# A nanobody against a Bacillus DUF2691 domain-containing protein

Target, the DUF2691 domain-containing protein: MIRGMTFEIPNEYGRFLFEILLALKASSFEWMIAGEEGYFIENGELGRELFPENKMVMAGGDLMLYLSPYTCYLIFADLKAFPKGKAADDIRTYKDFLKSDCQIAILIVDSSYTAVYCKDRERTERLYRFCRERFSNAEYIKDENDRNELAVW

Starting nanobody, numbered sequentially like the target: QVQLQESGGGLVQPGGSLRLSCAASGDVFYIYDAGWYRQAPGHQRELVAVKLLADRTKYTESVKGRFTISRDNARKMVYLQMNSLKPEDTAVYYCNALIRRLVRGSRKKYLYWGQGTQVTVSS

Computed backbone of the complex, before any changes:
Amino acid sequence: MIRGMTFEIPNEYGRFLFEILLALKASSFEWMIAGEEGYFIENGELGRELFPENKMVMAGGDLMLYLSPYTCYLIFADLKAFPKGKAADDIRTYKDFLKSDCQIAILIVDSSYTAVYCKDRERTERLYRFCRERFSNAEYIKDENDRNELAVW
Amino acid sequence: QVQLQESGGGLVQPGGSLRLSCAASGDVFYIYDAGWYRQAPGHQRELVAVKLLADRTKYTESVKGRFTISRDNARKMVYLQMNSLKPEDTAVYYCNALIRRLVRGSRKKYLYWGQGTQVTVSS
Repeated sequence: MIRGMTFEIPNEYGRFLFEILLALKASSFEWMIAGEEGYFIENGELGRELFPENKMVMAGGDLMLYLSPYTCYLIFADLKAFPKGKAADDIRTYKDFLKSDCQIAILIVDSSYTAVYCKDRERTERLYRFCRERFSNAEYIKDENDRNELAVW
Repeated sequence: QVQLQESGGGLVQPGGSLRLSCAASGDVFYIYDAGWYRQAPGHQRELVAVKLLADRTKYTESVKGRFTISRDNARKMVYLQMNSLKPEDTAVYYCNALIRRLVRGSRKKYLYWGQGTQVTVSS
């Protein structure tokens, strides 16, 4: 029925990915970072890449520590949460998501448009309330309105 | 192969408006920095407006408040809205854009230029 939500992050420097991960209580998962383009902000300008390698796997606690000190600019992001030891790079459709051990998918495109899929109902509702207060145009993704691919690349 | 094509130029009276469009076609994955430049007869090409990442913009002083640049990656378009046009704005207008092509695994970006569109402001 409810698959997740869409919303728009501001097209500016910020900590939006960290805020999303925090609202999801991301530290308990292992994260597949399947490809993205984003930059840390250093001295008010774009600096080094957030995730310079394709297909990185990070423990959720490490990911949160990695992102916590810095402002970033995100153009694309493709992050997927798995139980420890289950990370995989084979999620492209909602059917793939359902068949897999993947619990959360975070997709950001065009520096703004964000989709989050989440199997856990309580995490989904908590994130939705957060997004309604913090971001623009938060709406549920439902079986009847879903037109997203679950991969950026 | 990527191409930029400008449109929307023409003849307009002083005080009028025009909207220039720049369509990126071909294997375009994403448009990054984009800009509009102009060249009048007997003059060098000059910057008019640029659209940077994070919605940042810069304008040459003579067009501030009159011109607005925008970028639409869903449609792969760059626009220049030109209001309160003056005879001094008469020129060929060129777009450029830093573009990432549809090449798997590559983040390399290339600068492309359009062929230009004529804007004539005449009383």

All structures and outcomes here were computed, and none was measured in an experiment.

## CDR2 and its neighbouring loops

Trial 1 made R56K in CDR2, where the arginine only grazed target Y13. As a result, predicted affinity was neither gained nor lost. The lysine hydrogen-bonded to Y13 and packed against it, but this brought no evident benefit, and the starting design remained the running best.

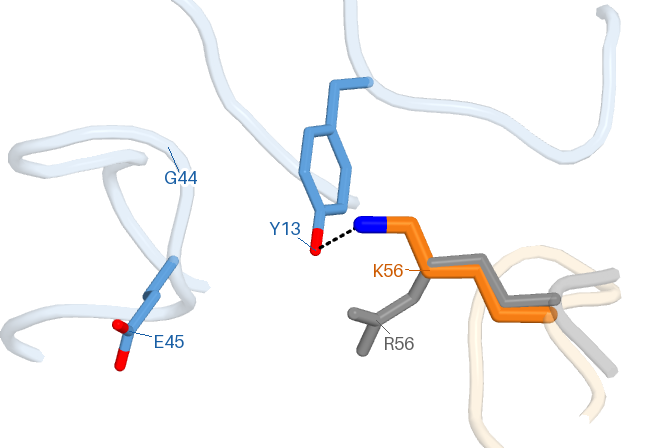
R56K near target Y13, G44 and E45, with the old side chain gray, the new one orange and target residues blue. Throughout, dashed lines are the polar contacts of just the one model drawn; the text follows the consensus of the predictions, so the two can differ.

Trial 2 made F29L/D55N. In CDR1, F29 had rested on target F76 and W153, while D55 in CDR2 had brushed target N11. Scoring suggested unchanged binding, and the pair was dropped. N55 packed on N11 and binder K109 gained a hydrogen bond to target Y39, but L29 kept only W153 and binder L53 lost target I75. Gains and losses may have cancelled.

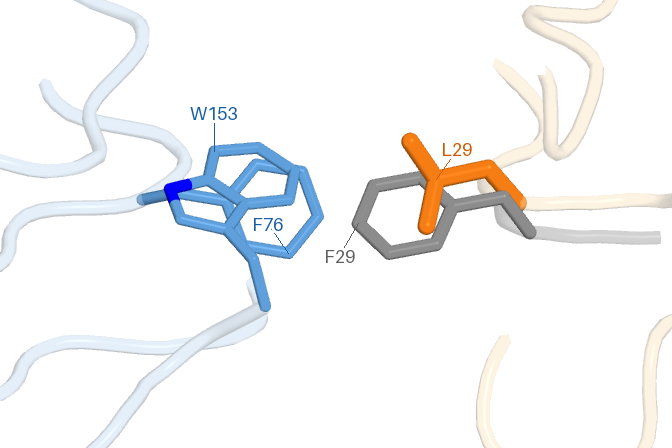
F29L beside target F76 and W153.

Trial 3 made D55L/R100W. D55 had little contact with the target, whereas R100 in CDR3 formed a salt bridge with target E37 and packed on W153. The mutant was predicted to bind far less avidly than the running best. It could not be placed reliably on the target. Tryptophan cannot pair with a carboxylate's charge as arginine does, which may explain the loss, though D55L could have contributed.

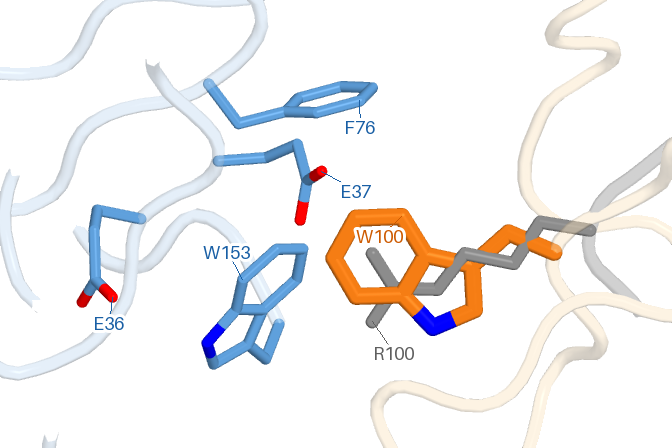
R100W near target E36, E37, F76 and W153.

Trial 4 made F29W/D55N/R56K/K58E. F29 had packed on target F76 and W153, D55 and R56 had skimmed N11 and Y13, and K58 had no lasting contact. The variant was expected to bind more strongly and became the running best. W29 covered target V152 as well as F76 and W153. N55 and K56 repeated their earlier contacts, and E58 made none. The broader indole ring plausibly suited this hydrophobic patch, but its effect was not isolated.

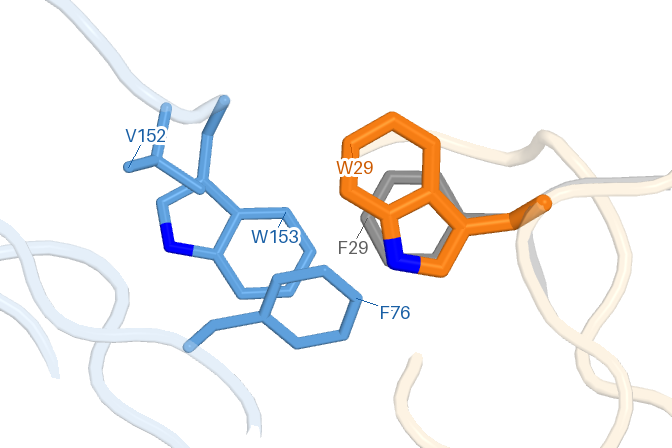
F29W against target F76, V152 and W153.

## The acidic patch and the surface under CDR1

Trial 5 made Y32D in CDR1, where the tyrosine hydrogen-bonded to target E37 and packed on E37 and I75. Much of the predicted affinity was lost, and the substitution was discarded. D32 held no steady contact. Binder K109 lost its salt bridge to E37 and R100 left target W153, although R107 now leaned on E37. Removing the ring and placing a negative charge near a glutamate probably unsettled the whole cluster.

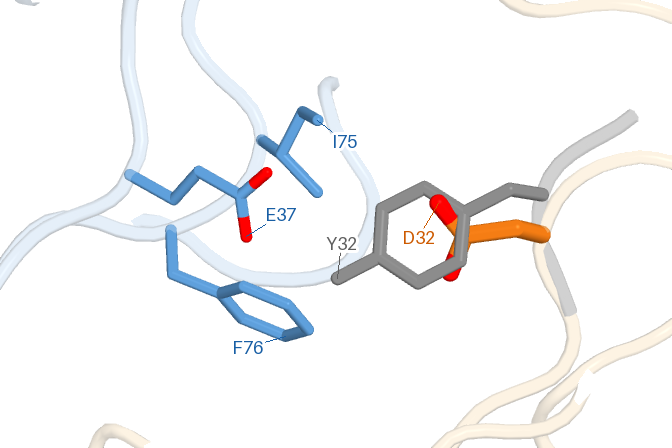
Y32D near target E37, I75 and F76.

Trial 6 made R107I in CDR3. The arginine had formed a salt bridge with target E49 and a hydrogen bond to the backbone of E36. Scoring pointed to poorer binding, so R107 stayed. Isoleucine made only glancing contact with E49. It has neither a charge nor a side-chain hydrogen-bond donor, which likely made it a poor match for this acidic surface.

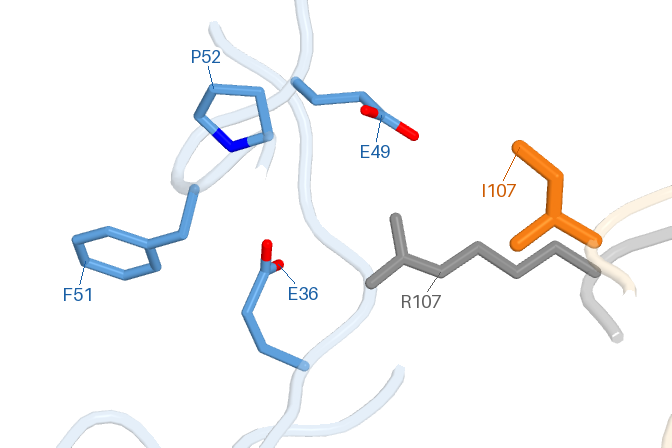
R107I near target E36, E49, F51 and P52.

Trial 7 made Y32N/K56F/R100F/R107Y. On the target, Y32 and R100 had both engaged E37, K56 had bonded to Y13, and R107 had held E36 and E49. The mutant was expected to bind much less avidly than the running best. No trustworthy binding arrangement emerged. Aromatic rings had replaced three positive side chains, two of them paired with glutamates, but the damage could not be assigned to any one change.

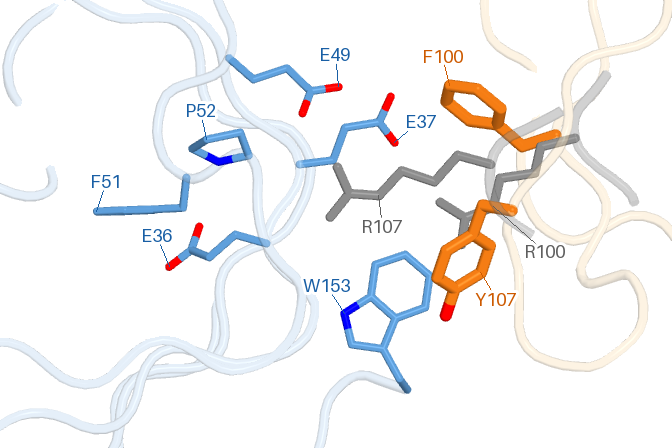
R107Y and R100F near target E36, E37, E49 and W153, with the variant laid onto the earlier design's pose.

Trial 8 made W29A, replacing the ring that lay across target F76, V152 and W153. The variant was predicted to bind more weakly and was set aside. Alanine just reached W153 and left the other two. This single change suggested that the patch needed a sizeable side chain to cover it.

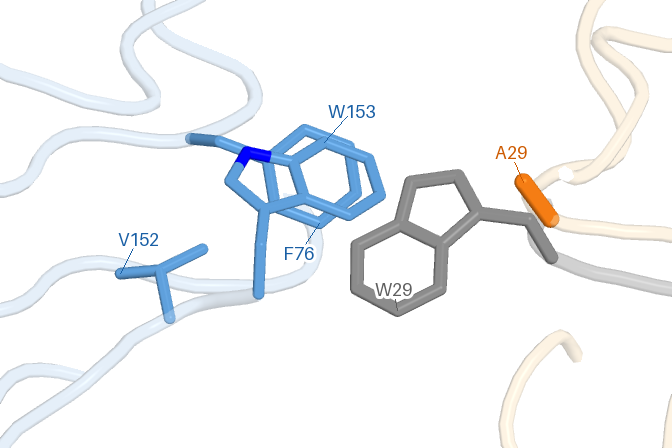
W29A beside target F76, V152 and W153.

## CDR1 and CDR2 around target I75

Trial 9 made Y30E/Y32R/L53M/R107G. Y30 had packed on target I75, F76 and D110 and hydrogen-bonded to D110. Y32 and L53 also lay on I75, L53 touched Y73, and R107 held E36 and E49. As a result of these substitutions, predicted affinity fell steeply. The model settled on no dependable complex. Losing both tyrosine rings over I75, adding a carboxylate near D110 and removing R107's salt bridge were all plausible causes.

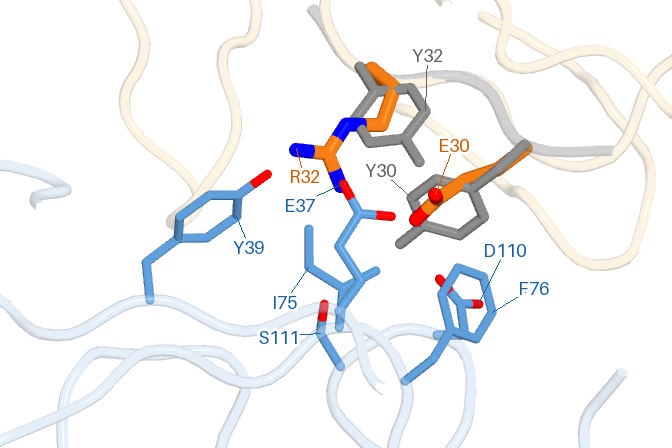
Y30E and Y32R near target E37, I75, F76 and D110, with the variant superposed on the earlier design's pose.

Trial 10 made Y30H/L53R/A54D/R107Q. Y30 had sat on target I75, F76 and D110, L53 on Y73 and I75, and R107 at E36 and E49. A54 had packed on Y13 and Y73, with a backbone hydrogen bond to Y73. Scoring suggested poorer binding, and none of the four was kept.

CDR2 actually gained contacts: R53 hydrogen-bonded to target Y39, D54 to Y13 and K56 to the backbone of G44, while R53 and D54 both reached L46. However, H30 kept its packing without the hydrogen bond to D110, Q107 merely brushed target N54, and R100 lost its salt bridge to E37. The lost bonds to acidic residues may have outweighed the additions.

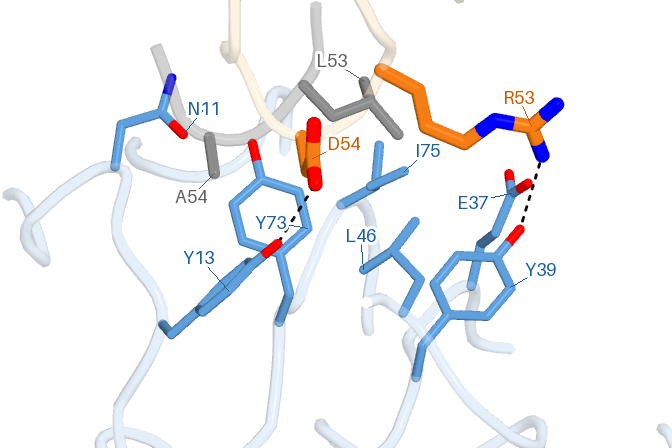
L53R and A54D among target Y13, Y39, L46, Y73 and I75.

## CDR3 and the patch around target W153

Trial 11 made W29D/R107M. W29 had covered target F76, V152 and W153, and R107 had bonded to E36 and E49. The mutant was predicted to bind far less avidly than the running best and was dropped. D29 made no lasting contact, M107 lay against target E37 and W153, and binder R100 picked up F76. The new packing apparently could not replace both the ring and the salt bridge, in keeping with the separate losses from W29A and R107I.

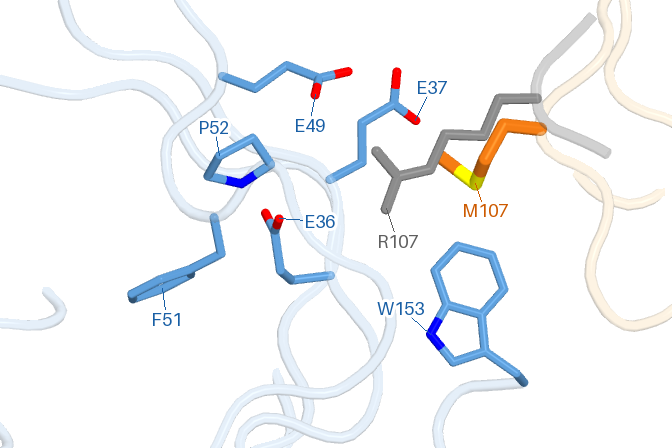
R107M near target E36, E37, E49 and W153.

Trial 12 made K108D at a CDR3 position with no steady target contact. The variant was expected to show stronger binding and became the running best. D108 did not engage the target either, so the contacts did not explain the gain. An effect on the conformation of this strongly basic loop was one possibility.

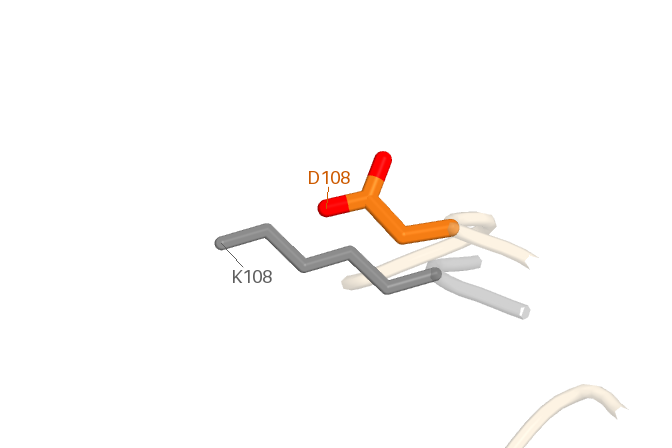
K108D, with no target residue close enough to draw.

Trial 13 made L102R/L111D, replacing two CDR3 leucines that had no persistent contact with the target. Predicted affinity was gained, and both substitutions were carried forward. Neither new side chain formed a steady contact. Packing of binder W29 on target V152, first seen in trial 4, registered again as a gain, but the cause of the improvement and each substitution's share remained unclear.

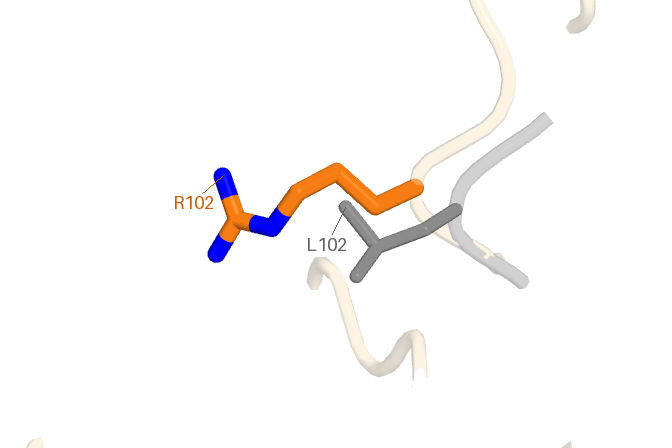
L102R, with no target residue near enough to show.

## Contacts across the three loops

Trial 14 made Y30M/Y32R/N55F/K109R. The tyrosines had covered target I75 and hydrogen-bonded to D110 and E37, N55 had packed on N11, and K109 had formed a salt bridge with E37. Scoring suggested much poorer binding, and the running best stood. The variant had no credible placement on the target. As in trial 9, both rings were gone, and offering E37 arginines apparently did not compensate, though no substitution was tested alone.

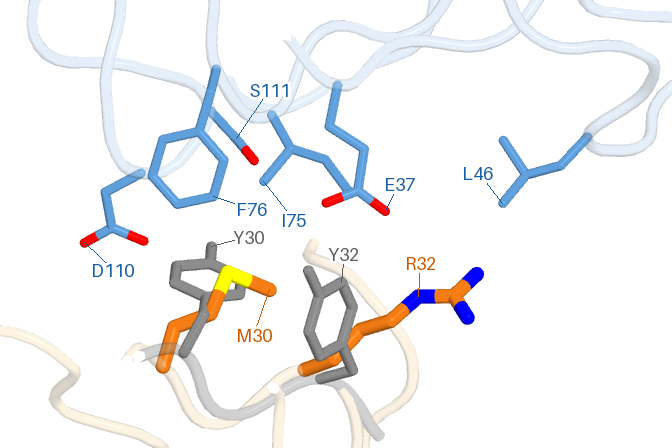
Y30M and Y32R near target E37, I75, F76 and D110, with the variant overlaid on the earlier design's pose.

Trial 15 made W29F/L53P/A54G/N55P. W29 had spanned target F76, V152 and W153, while the three CDR2 residues had lain along I75, Y73, Y13 and N11. The mutant was expected to bind far less avidly and was not retained.

F29 lost V152, P53 only skimmed target L46, Y73 and I75, and G54 kept just the backbone bond to Y73. P55 packed on Y13, which binder K56 no longer touched, and K109 gained a hydrogen bond to target Y39. Two prolines flanking a glycine probably reshaped CDR2 and loosened its packing.

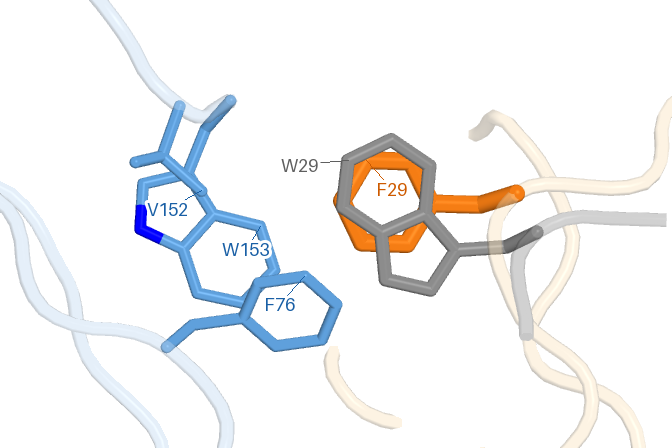
W29F beside target F76, V152 and W153.

Trial 16 made Y30D/K56L/R104K/R107F. Y30 had hydrogen-bonded to target D110, K56 to Y13 and R107 to E36, with R107 also pairing with E49. R104 had grazed W153. The variant was predicted to bind much more weakly than the running best and was discarded. No convincing complex was obtained. Aspartate near D110 and the loss of R107's charge were likely contributors, though neither was isolated here.

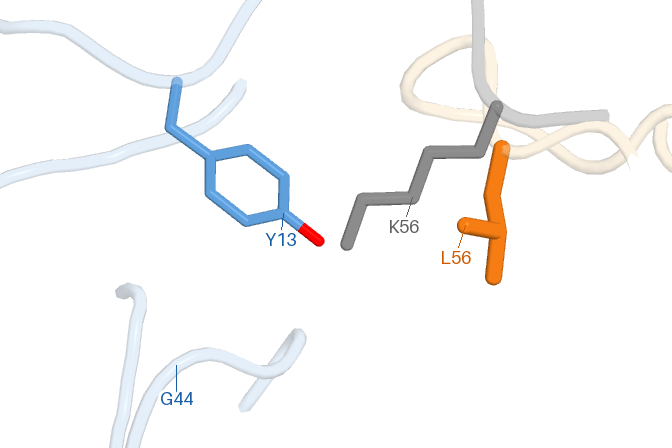
K56L near target Y13 and G44, with the variant laid onto the earlier design's pose.

## What this target wants from a binder

The best design overall came from trial 13 and carried F29W/D55N/R56K/K58E/L102R/K108D/L111D. It was predicted to bind far better than the start, through a confidently modelled interface.

Final sequence: QVQLQESGGGLVQPGGSLRLSCAASGDVWYIYDAGWYRQAPGHQRELVAVKLLANKTEYTESVKGRFTISRDNARKMVYLQMNSLKPEDTAVYYCNALIRRRVRGSRDKYDYWGQGTQVTVSS

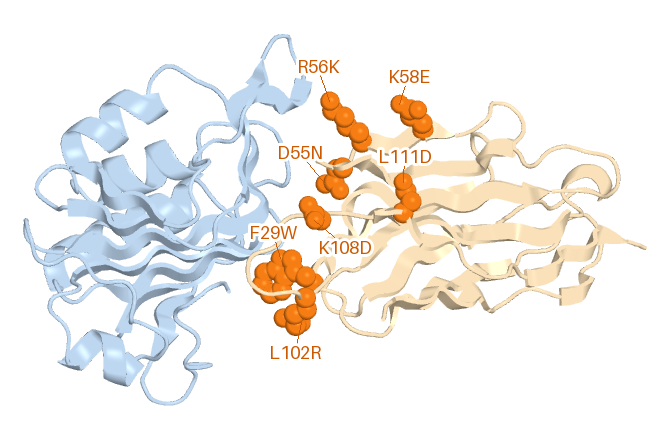
The final complex, with the target pale blue, the binder pale orange and side chains that differ from the start as orange spheres.

The predictions favored large rings in CDR1: W29 over target F76, V152 and W153, and Y30 and Y32 over I75, with hydrogen bonds to D110 and E37. In CDR3 they favored positive side chains facing target glutamates, with R100 and K109 at E37 and R107 at E49. Single substitutions supported positions 29, 32 and 107, while the case for 30, 100 and 109 rested on contacts and combined changes.

In CDR2, the favored design kept hydrophobic L53 and small A54 against target Y73, with polar N55 and K56 at N11 and Y13, although R56K alone was neutral. Away from direct contact, the predictions favored D108 and the R102/D111 pair for reasons that remained unexplained.

They argued against alanine at binder position 29, acidic residues at 29, 30 or 32, removing the positive charge at 100 or 107, and a proline- and glycine-rich stretch at 53 to 55. Extra contacts elsewhere did not make up for losing the rings or the salt bridges.